Client: How does a binder grip a greasy patch between helix and strand while satisfying the polar backbone of a neighbouring loop? That is the problem posed by the DUF2922 domain-containing protein from Peptostreptococcus.

The target sequence is: MEVRKTIAMRFKKDDGKTFNLSVRNPGPGVNEEAIKKVMDMVIEKNVFRIKGHGLIKALDAKIVETNTETYDLVL

My starting nanobody is: QVQLQESGGGLVQAGGSLTLSCAVSGLPLDPQAMGWFRQAPGKEREFVAAINRDGGRTYYTDSVKGRFTISRDNAKNTVFLQMNSLKPEDTAVYYCAATLFDIDSRSSFKRQVLYWGQGTQVTVSS

Predicted structure:
Amino acid sequence: MEVRKTIAMRFKKDDGKTFNLSVRNPGPGVNEEAIKKVMDMVIEKNVFRIKGHGLIKALDAKIVETNTETYDLVL
Amino acid sequence: QVQLQESGGGLVQAGGSLTLSCAVSGLPLDPQAMGWFRQAPGKEREFVAAINRDGGRTYYTDSVKGRFTISRDNAKNTVFLQMNSLKPEDTAVYYCAATLFDIDSRSSFKRQVLYWGQGTQVTVSS
């Protein structure tokens, strides 16, 4: 069984539109506090400018966990 | 608090080798990508190399391909730059860089760098 985690974060831009940001395989330390710190830092540093529009507000975040079970079938 | 600690710089003769290392600590999440930039006197800081978290994707500026190799140790959150066949043109301050976000190009790494080291001097004498 293969397990993958992704943090999915949503932000509001200064044009009123949504920007989505994902982090794959974030490591074992991921929790609500770490995610909040990351989202605050992304806004503070303003490192993502999308067609000239910066991020102004964190909207929400979720952890998406995907389990993959692979069968080696002889067909 | 975040700390990027470079080591391994110094003076080396042309044709020689050095290994730079950078340990990263204090991040809210493990870095998704790490890499190196350099800045020679009177020039802008330029991208050298980057590596994604699982090591499956590496990126190099053209002038170092075949001479430099980037690698990382995820257990220690440490990135390495093996520099071989050094030339006087490689003389620069080398900066460790890290981001918490995925990269798909050298441009995405440059845009997304969140943390910088203090720099380590590499001097290649002729």

Consultant: The nanobody reaches that site mainly through CDR1 and CDR3. Numbering runs sequentially along each chain, and mutations always refer to the binder. Structures and binding effects here are computed, not measured, and may be mistaken.

Client: In CDR1, Asp30 grazes the target's Pro26 to Pro28, while Gln32 touches its Val23 and hydrogen-bonds to its Arg24 and Asn25 backbone. Would I regret ordering D30Y+Q32K?

Consultant: No, predicted binding improves, making this the reference, the design we build on. Tyr30 lies along the target's Asn25 to Pro28 and makes a backbone hydrogen bond with Pro26; Lys32 keeps only the Arg24 bond. A ring against prolines plausibly helps, though neither mutation is isolated.

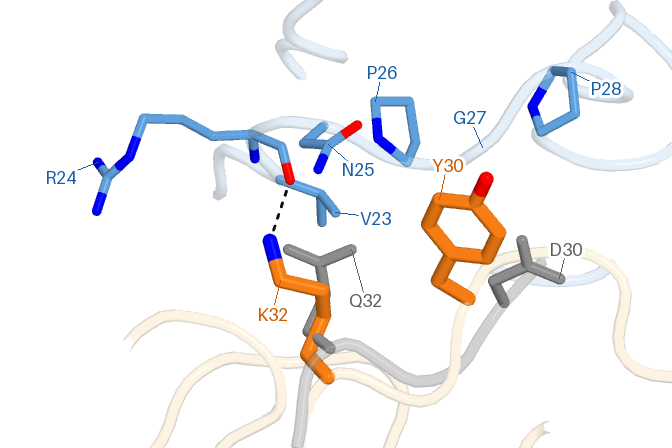
D30Y+Q32K beside target Val23 to Pro28, with old side chains gray, new ones orange and target residues blue. Only one of the repeated predictions is pictured each time, with dashes for its possible hydrogen bonds; the text follows the consensus of the predictions, so the two can differ.

Client: Binder Pro28 rests on the target's helix at Ala34 and Val38. Does P28L tighten or loosen the complex?

Consultant: It loosens the modelled complex greatly, leaving no reliable pose. Proline's rigidity may help shape CDR1 in this particular design, but there are no contacts to judge by.

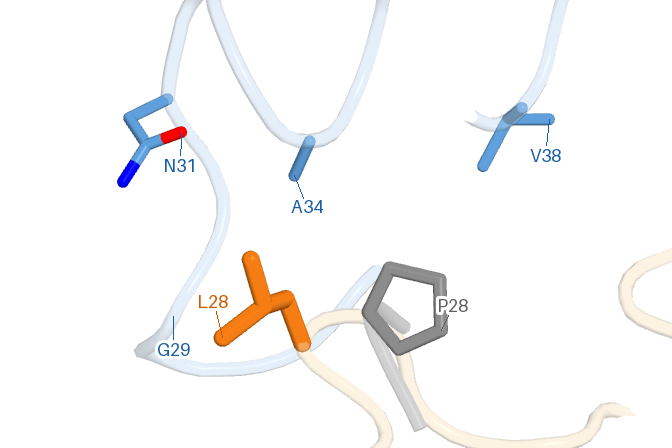
P28L near target Gly29, Asn31, Ala34 and Val38.

Client: Leu29 touches target Ile7, Val30 and Val38, Tyr30 lines the loop, and CDR3's Ser108 has no steady partner. How would L29F+Y30F+S108T change engagement?

Consultant: Predicted engagement weakens. Phe29 adds target Ala34 and Ile35, but Phe30 stops packing on Asn25 and Pro26, and Thr108 stays free. Thinner loop coverage may outweigh the gain.

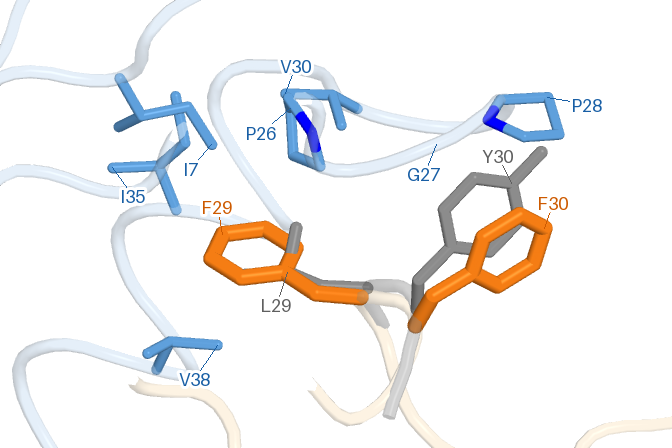
L29F+Y30F with target Ile7, Pro26, Pro28, Val30 and Val38.

Client: Leu100 in CDR3 touches target Val38. Is L100I a purchase I'd regret?

Consultant: No, computed binding improves, and this becomes the reference. Ile100 touches the same valine, while binder Leu29 gains target Pro26 and binder Pro28 loses Val38. Those small shifts don't clearly explain it.

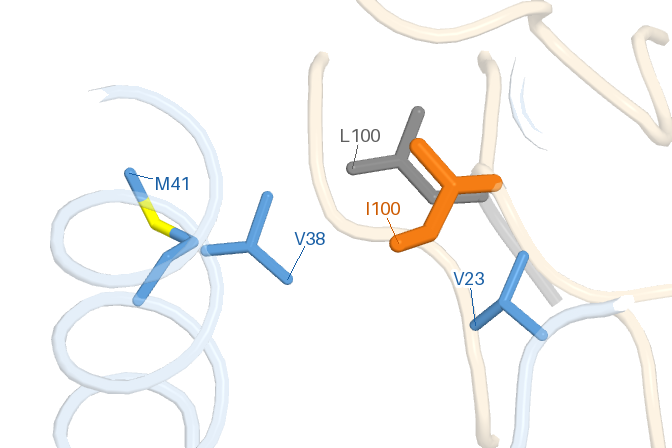
L100I near target Val23, Val38 and Met41.

Client: Tyr30 covers the target loop, and CDR2's Arg53 and Asp54 brush its Asn25. Is the complex tighter or looser with Y30H+R53F+D54T?

Consultant: Looser in the model. His30 keeps only target Gly27 and Pro28, losing the backbone bond, and neither CDR2 replacement finds a steady partner. Reduced loop contact is a plausible cause.

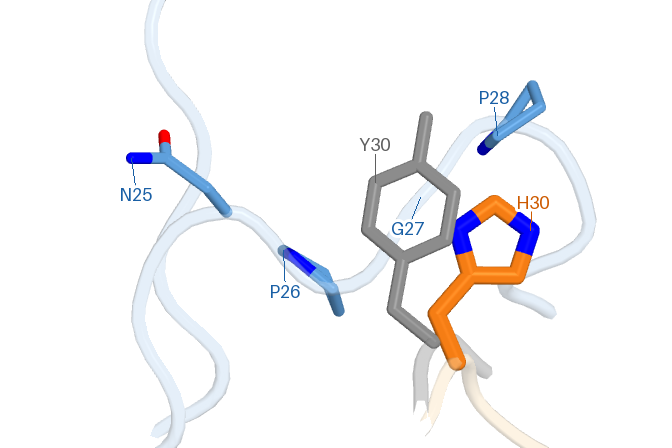
Y30H beside target Asn25 to Pro28.

Client: Leu29 now sits among target Ile7, Pro26, Val30 and Val38. What does L29W do to engagement?

Consultant: It strengthens predicted engagement and becomes the reference. Trp29 keeps those partners and adds target Met9, Val23 and Ile35, so the large indole probably fills a hydrophobic pocket between strands and helix. Lys32 also picks up target Val23 and the Asn25 backbone.

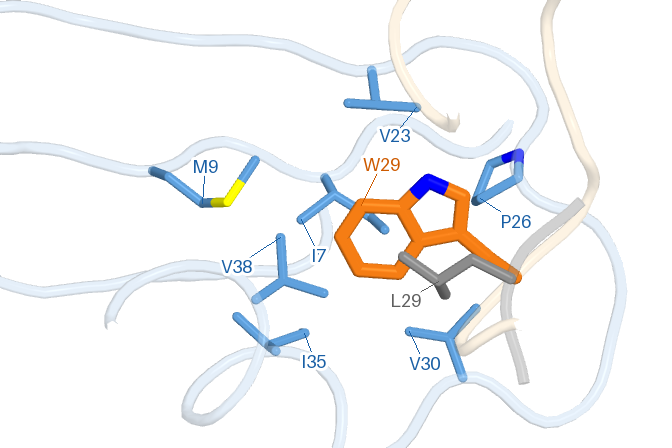
L29W among target Ile7, Met9, Val23, Pro26, Val30, Ile35 and Val38.

Client: With Trp29 in that pocket, Tyr30 on target Pro26 to Pro28, and Lys32 on Val23 to Asn25, would I regret W29F+Y30F+K32Q?

Consultant: Probably; predicted binding gets much worse. Phe29 falls short of target Met9, Phe30 retains just its backbone bond, and Gln32 holds only the Arg24 backbone. Pocket and loop both lose contact, so blame may be shared.

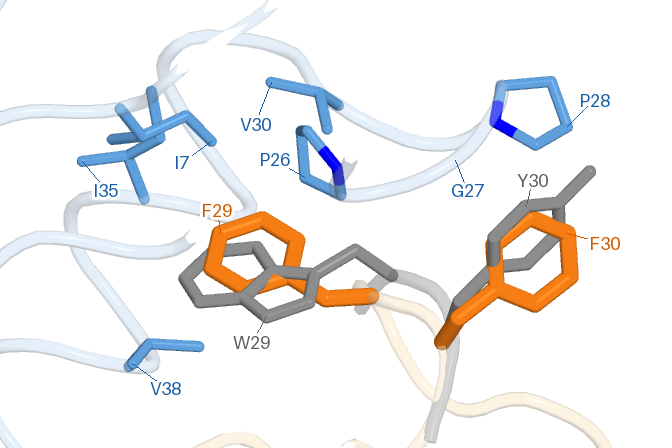
W29F+Y30F with target Ile7, Pro26, Pro28, Val30 and Val38.

Client: Binder Pro28 touches target Val38, Tyr30 follows the loop, and CDR3's Arg111 skims target Val47. Does P28Y+Y30R+R111E tighten or loosen things?

Consultant: It loosens the computed complex. Tyr28 moves to target Gly29, Val30 and Ala34, Arg30 hydrogen-bonds to Asn25, and Glu111 remains marginal. Trp29 loses target Met9, suggesting that the new contacts come with a less well seated tryptophan.

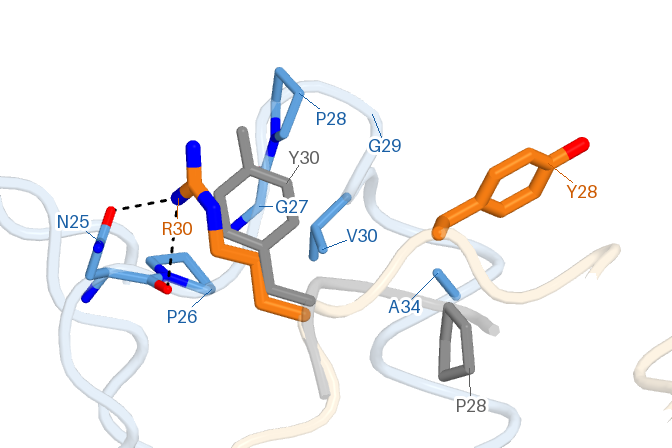
P28Y+Y30R beside target Asn25 to Val30 and Ala34.

Client: Tyr30, Lys32 and CDR3's Asp102 all hydrogen-bond to the target backbone between Arg24 and Pro26. How does engagement respond to Y30L+K32I+D102I?

Consultant: It weakens sharply in the prediction, with no trustworthy pose. Aliphatic side chains cannot hydrogen-bond, which may leave this polar edge unsatisfied.

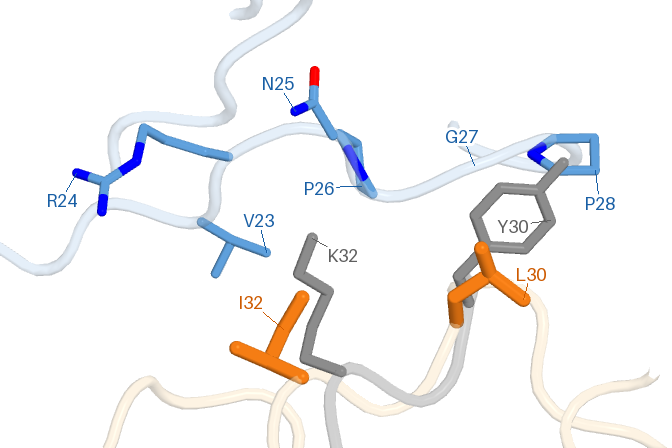
Y30L+K32I near target Val23 to Pro28.

Client: Binder Pro28 meets target Val38, while Arg111 and CDR3's Tyr115 only graze Val47 and Met41, respectively. Would ordering P28D+R111K+Y115L be a mistake?

Consultant: Probably; computed binding is far worse. Asp28 touches target Ala34, Lys111 stays peripheral, and Leu115 packs on Met41. Binder Phe101 loses Val38, and hydrogen bonds to Asn25 disappear. A carboxylate beside the nonpolar helix face could be costly, though it isn't isolated.

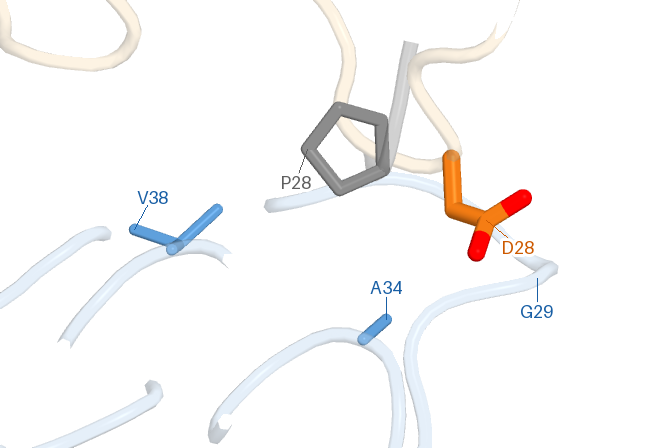
P28D near target Gly29, Ala34 and Val38.

Client: CDR3's Phe101 nestles among target Leu21, Val23, Val38, Val42 and Phe48, and Tyr30 lies on the loop. Tighter or looser with Y30R+F101Y?

Consultant: Much looser in the model, with no dependable pose. An earlier design kept a pose with Arg30, so I suspect the cost of burying Tyr101's hydroxyl among hydrocarbons.

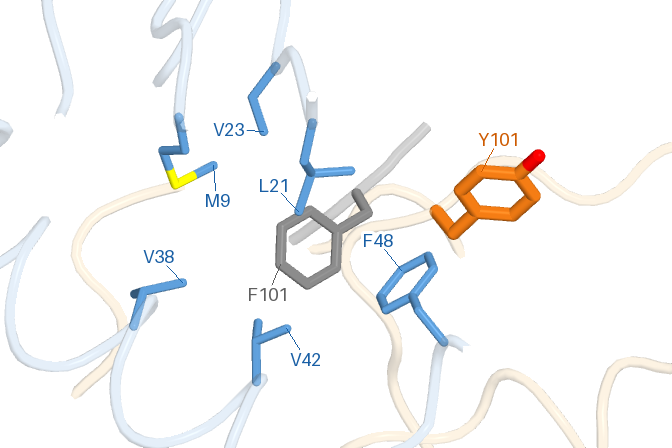
F101Y with target Met9, Leu21, Val23, Val38, Val42 and Phe48.

Client: Trp29 fills its pocket, Tyr30 covers the target's loop prolines, and Ile100 touches its Val38. How would W29F+Y30D+I100L affect engagement?

Consultant: Predicted engagement falls steeply. Phe29 misses target Met9 and Val23, Asp30 keeps only the backbone bond, and Leu100 still touches Val38. The lost CDR1 packing seems the likeliest cause.

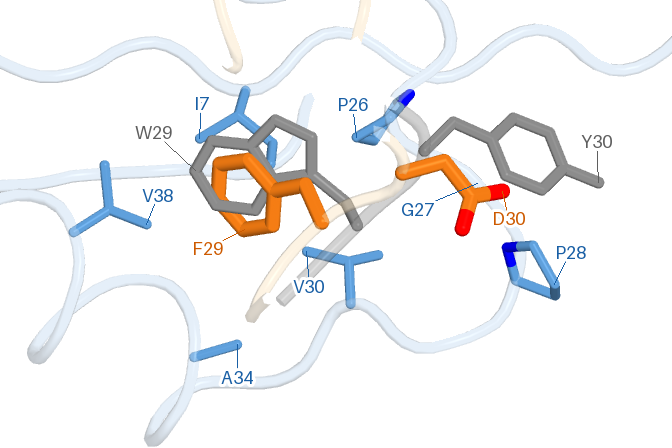
W29F+Y30D with target Ile7, Pro26, Pro28, Val30 and Val38.

Client: Binder Pro28 contacts target Val38, CDR3's Leu114 contacts Met41 and Val47, and Tyr115 brushes Met41. Would I regret P28L+L114M+Y115F?

Consultant: Not really; predicted binding is about unchanged, so the reference stays. Leu28 touches target Gly29, Met114 touches Val38 and Met41, and Phe115 packs on Met41. Leucine at 28 is tolerated this time, perhaps because the surrounding mutations compensate.

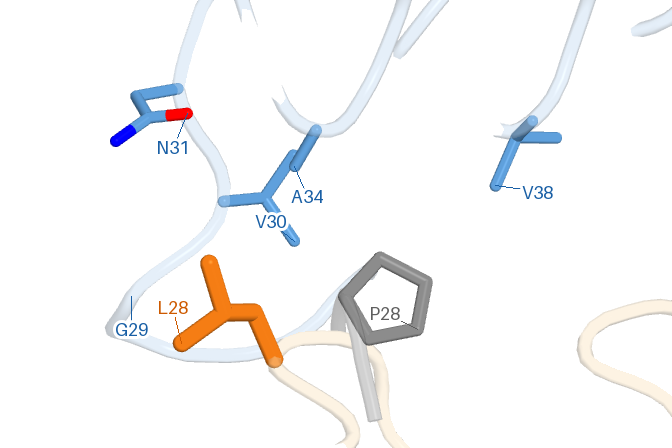
P28L near target Gly29 to Asn31, Ala34 and Val38.

Client: Phe101 spans the target from Leu21 and Val23 to Val38, Val42 and Phe48. Does F101I alone tighten or loosen the complex?

Consultant: It loosens the modelled complex. Ile101 reaches only target Leu21 and Phe48, losing the valines. Being hydrophobic apparently isn't enough without the phenyl ring's reach.

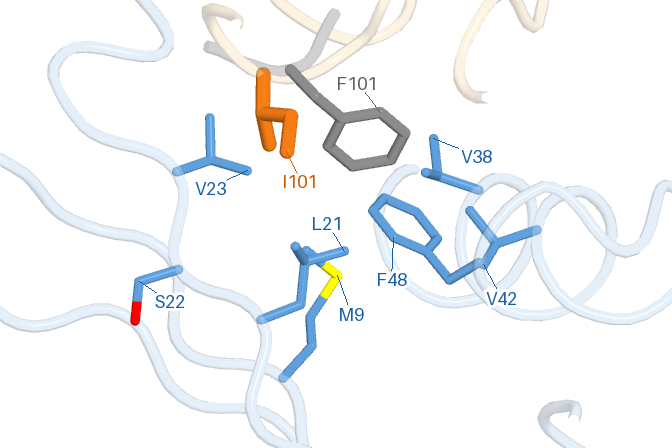
F101I with target Leu21, Val23, Val38, Val42 and Phe48.

Client: Ile100 touches target Val38, while CDR3's Arg106 and Ser108 have no steady partners. What happens to engagement with I100L+R106E+S108I?

Consultant: Predicted engagement strengthens, giving a new reference. Leu100 keeps target Val38, Glu106 and Ile108 make no lasting contact, and Arg111 now packs on target Val47. The contacts explain little, and since isoleucine at 100 helped earlier, I can't credit the return to leucine.

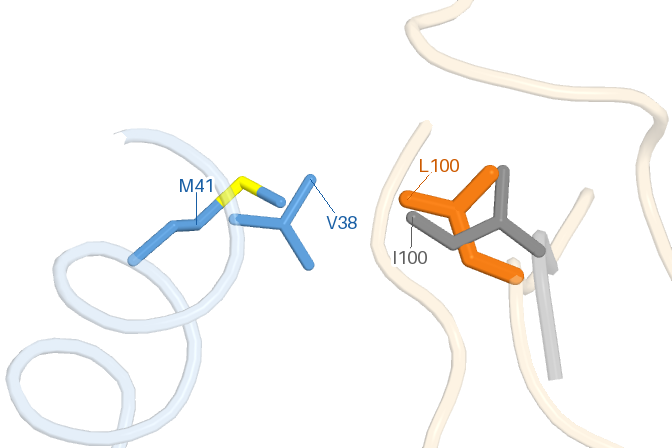
I100L beside target Val38 and Met41.

Client: Trp29 occupies the pocket by target Ile7 and Met9, and Phe101 the patch by Leu21 and Phe48. Would I be sorry to order W29M+F101I?

Consultant: Probably; computed binding is far worse, and no convincing pose emerges. Shrinking both aromatics likely leaves too little surface to bury.

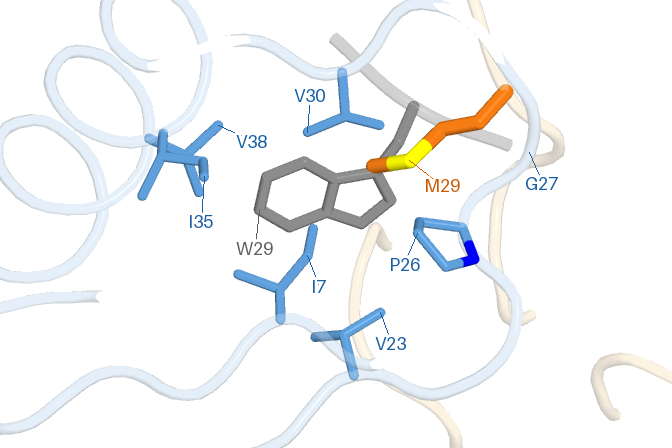
W29M, laid onto the reference's pose, near target Ile7, Val23, Val30, Ile35 and Val38.

Client: Which design comes out best overall?

Consultant: The one carrying L29W+D30Y+Q32K+R106E+S108I, with Leu100 restored. It is predicted to bind far better than the start, with a confidently modelled interface.

Its sequence is: QVQLQESGGGLVQAGGSLTLSCAVSGLPWYPKAMGWFRQAPGKEREFVAAINRDGGRTYYTDSVKGRFTISRDNAKNTVFLQMNSLKPEDTAVYYCAATLFDIDSESIFKRQVLYWGQGTQVTVSS

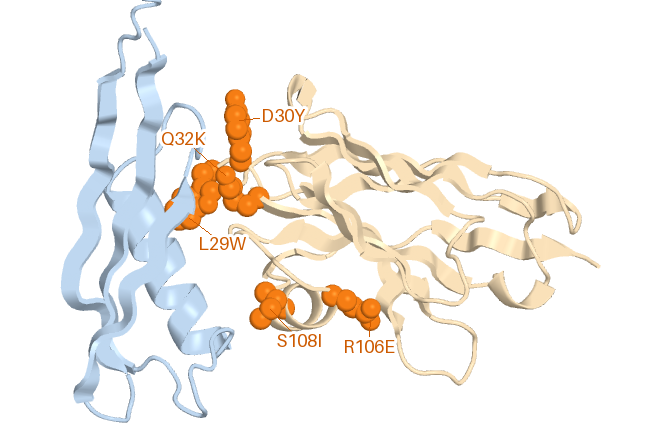
The final complex, with the target pale blue, the binder pale orange and side chains that differ from the start as orange spheres.

Client: So what does this target want from a binder?

Consultant: The predictions favor two aromatic anchors: Trp29 reaching target Ile7, Met9 and Ile35, and Phe101 against target Leu21, Val23, Val42 and Phe48. They favor Tyr30 along the target's loop prolines and a hydrogen-bond donor such as Lys32 facing its Arg24 backbone. Leucine or isoleucine at binder position 100 covers target Val38, while Arg111, Gln112 and Leu114 meet target Val47, Phe48 and Met41, respectively. Proline is the safest choice at binder position 28.

The predictions argue against shrinking either anchor and, less firmly because those mutations came in groups, against a hydroxyl at 101, a carboxylate at 28, or greasy replacements for the side chains that hydrogen-bond to the target's backbone.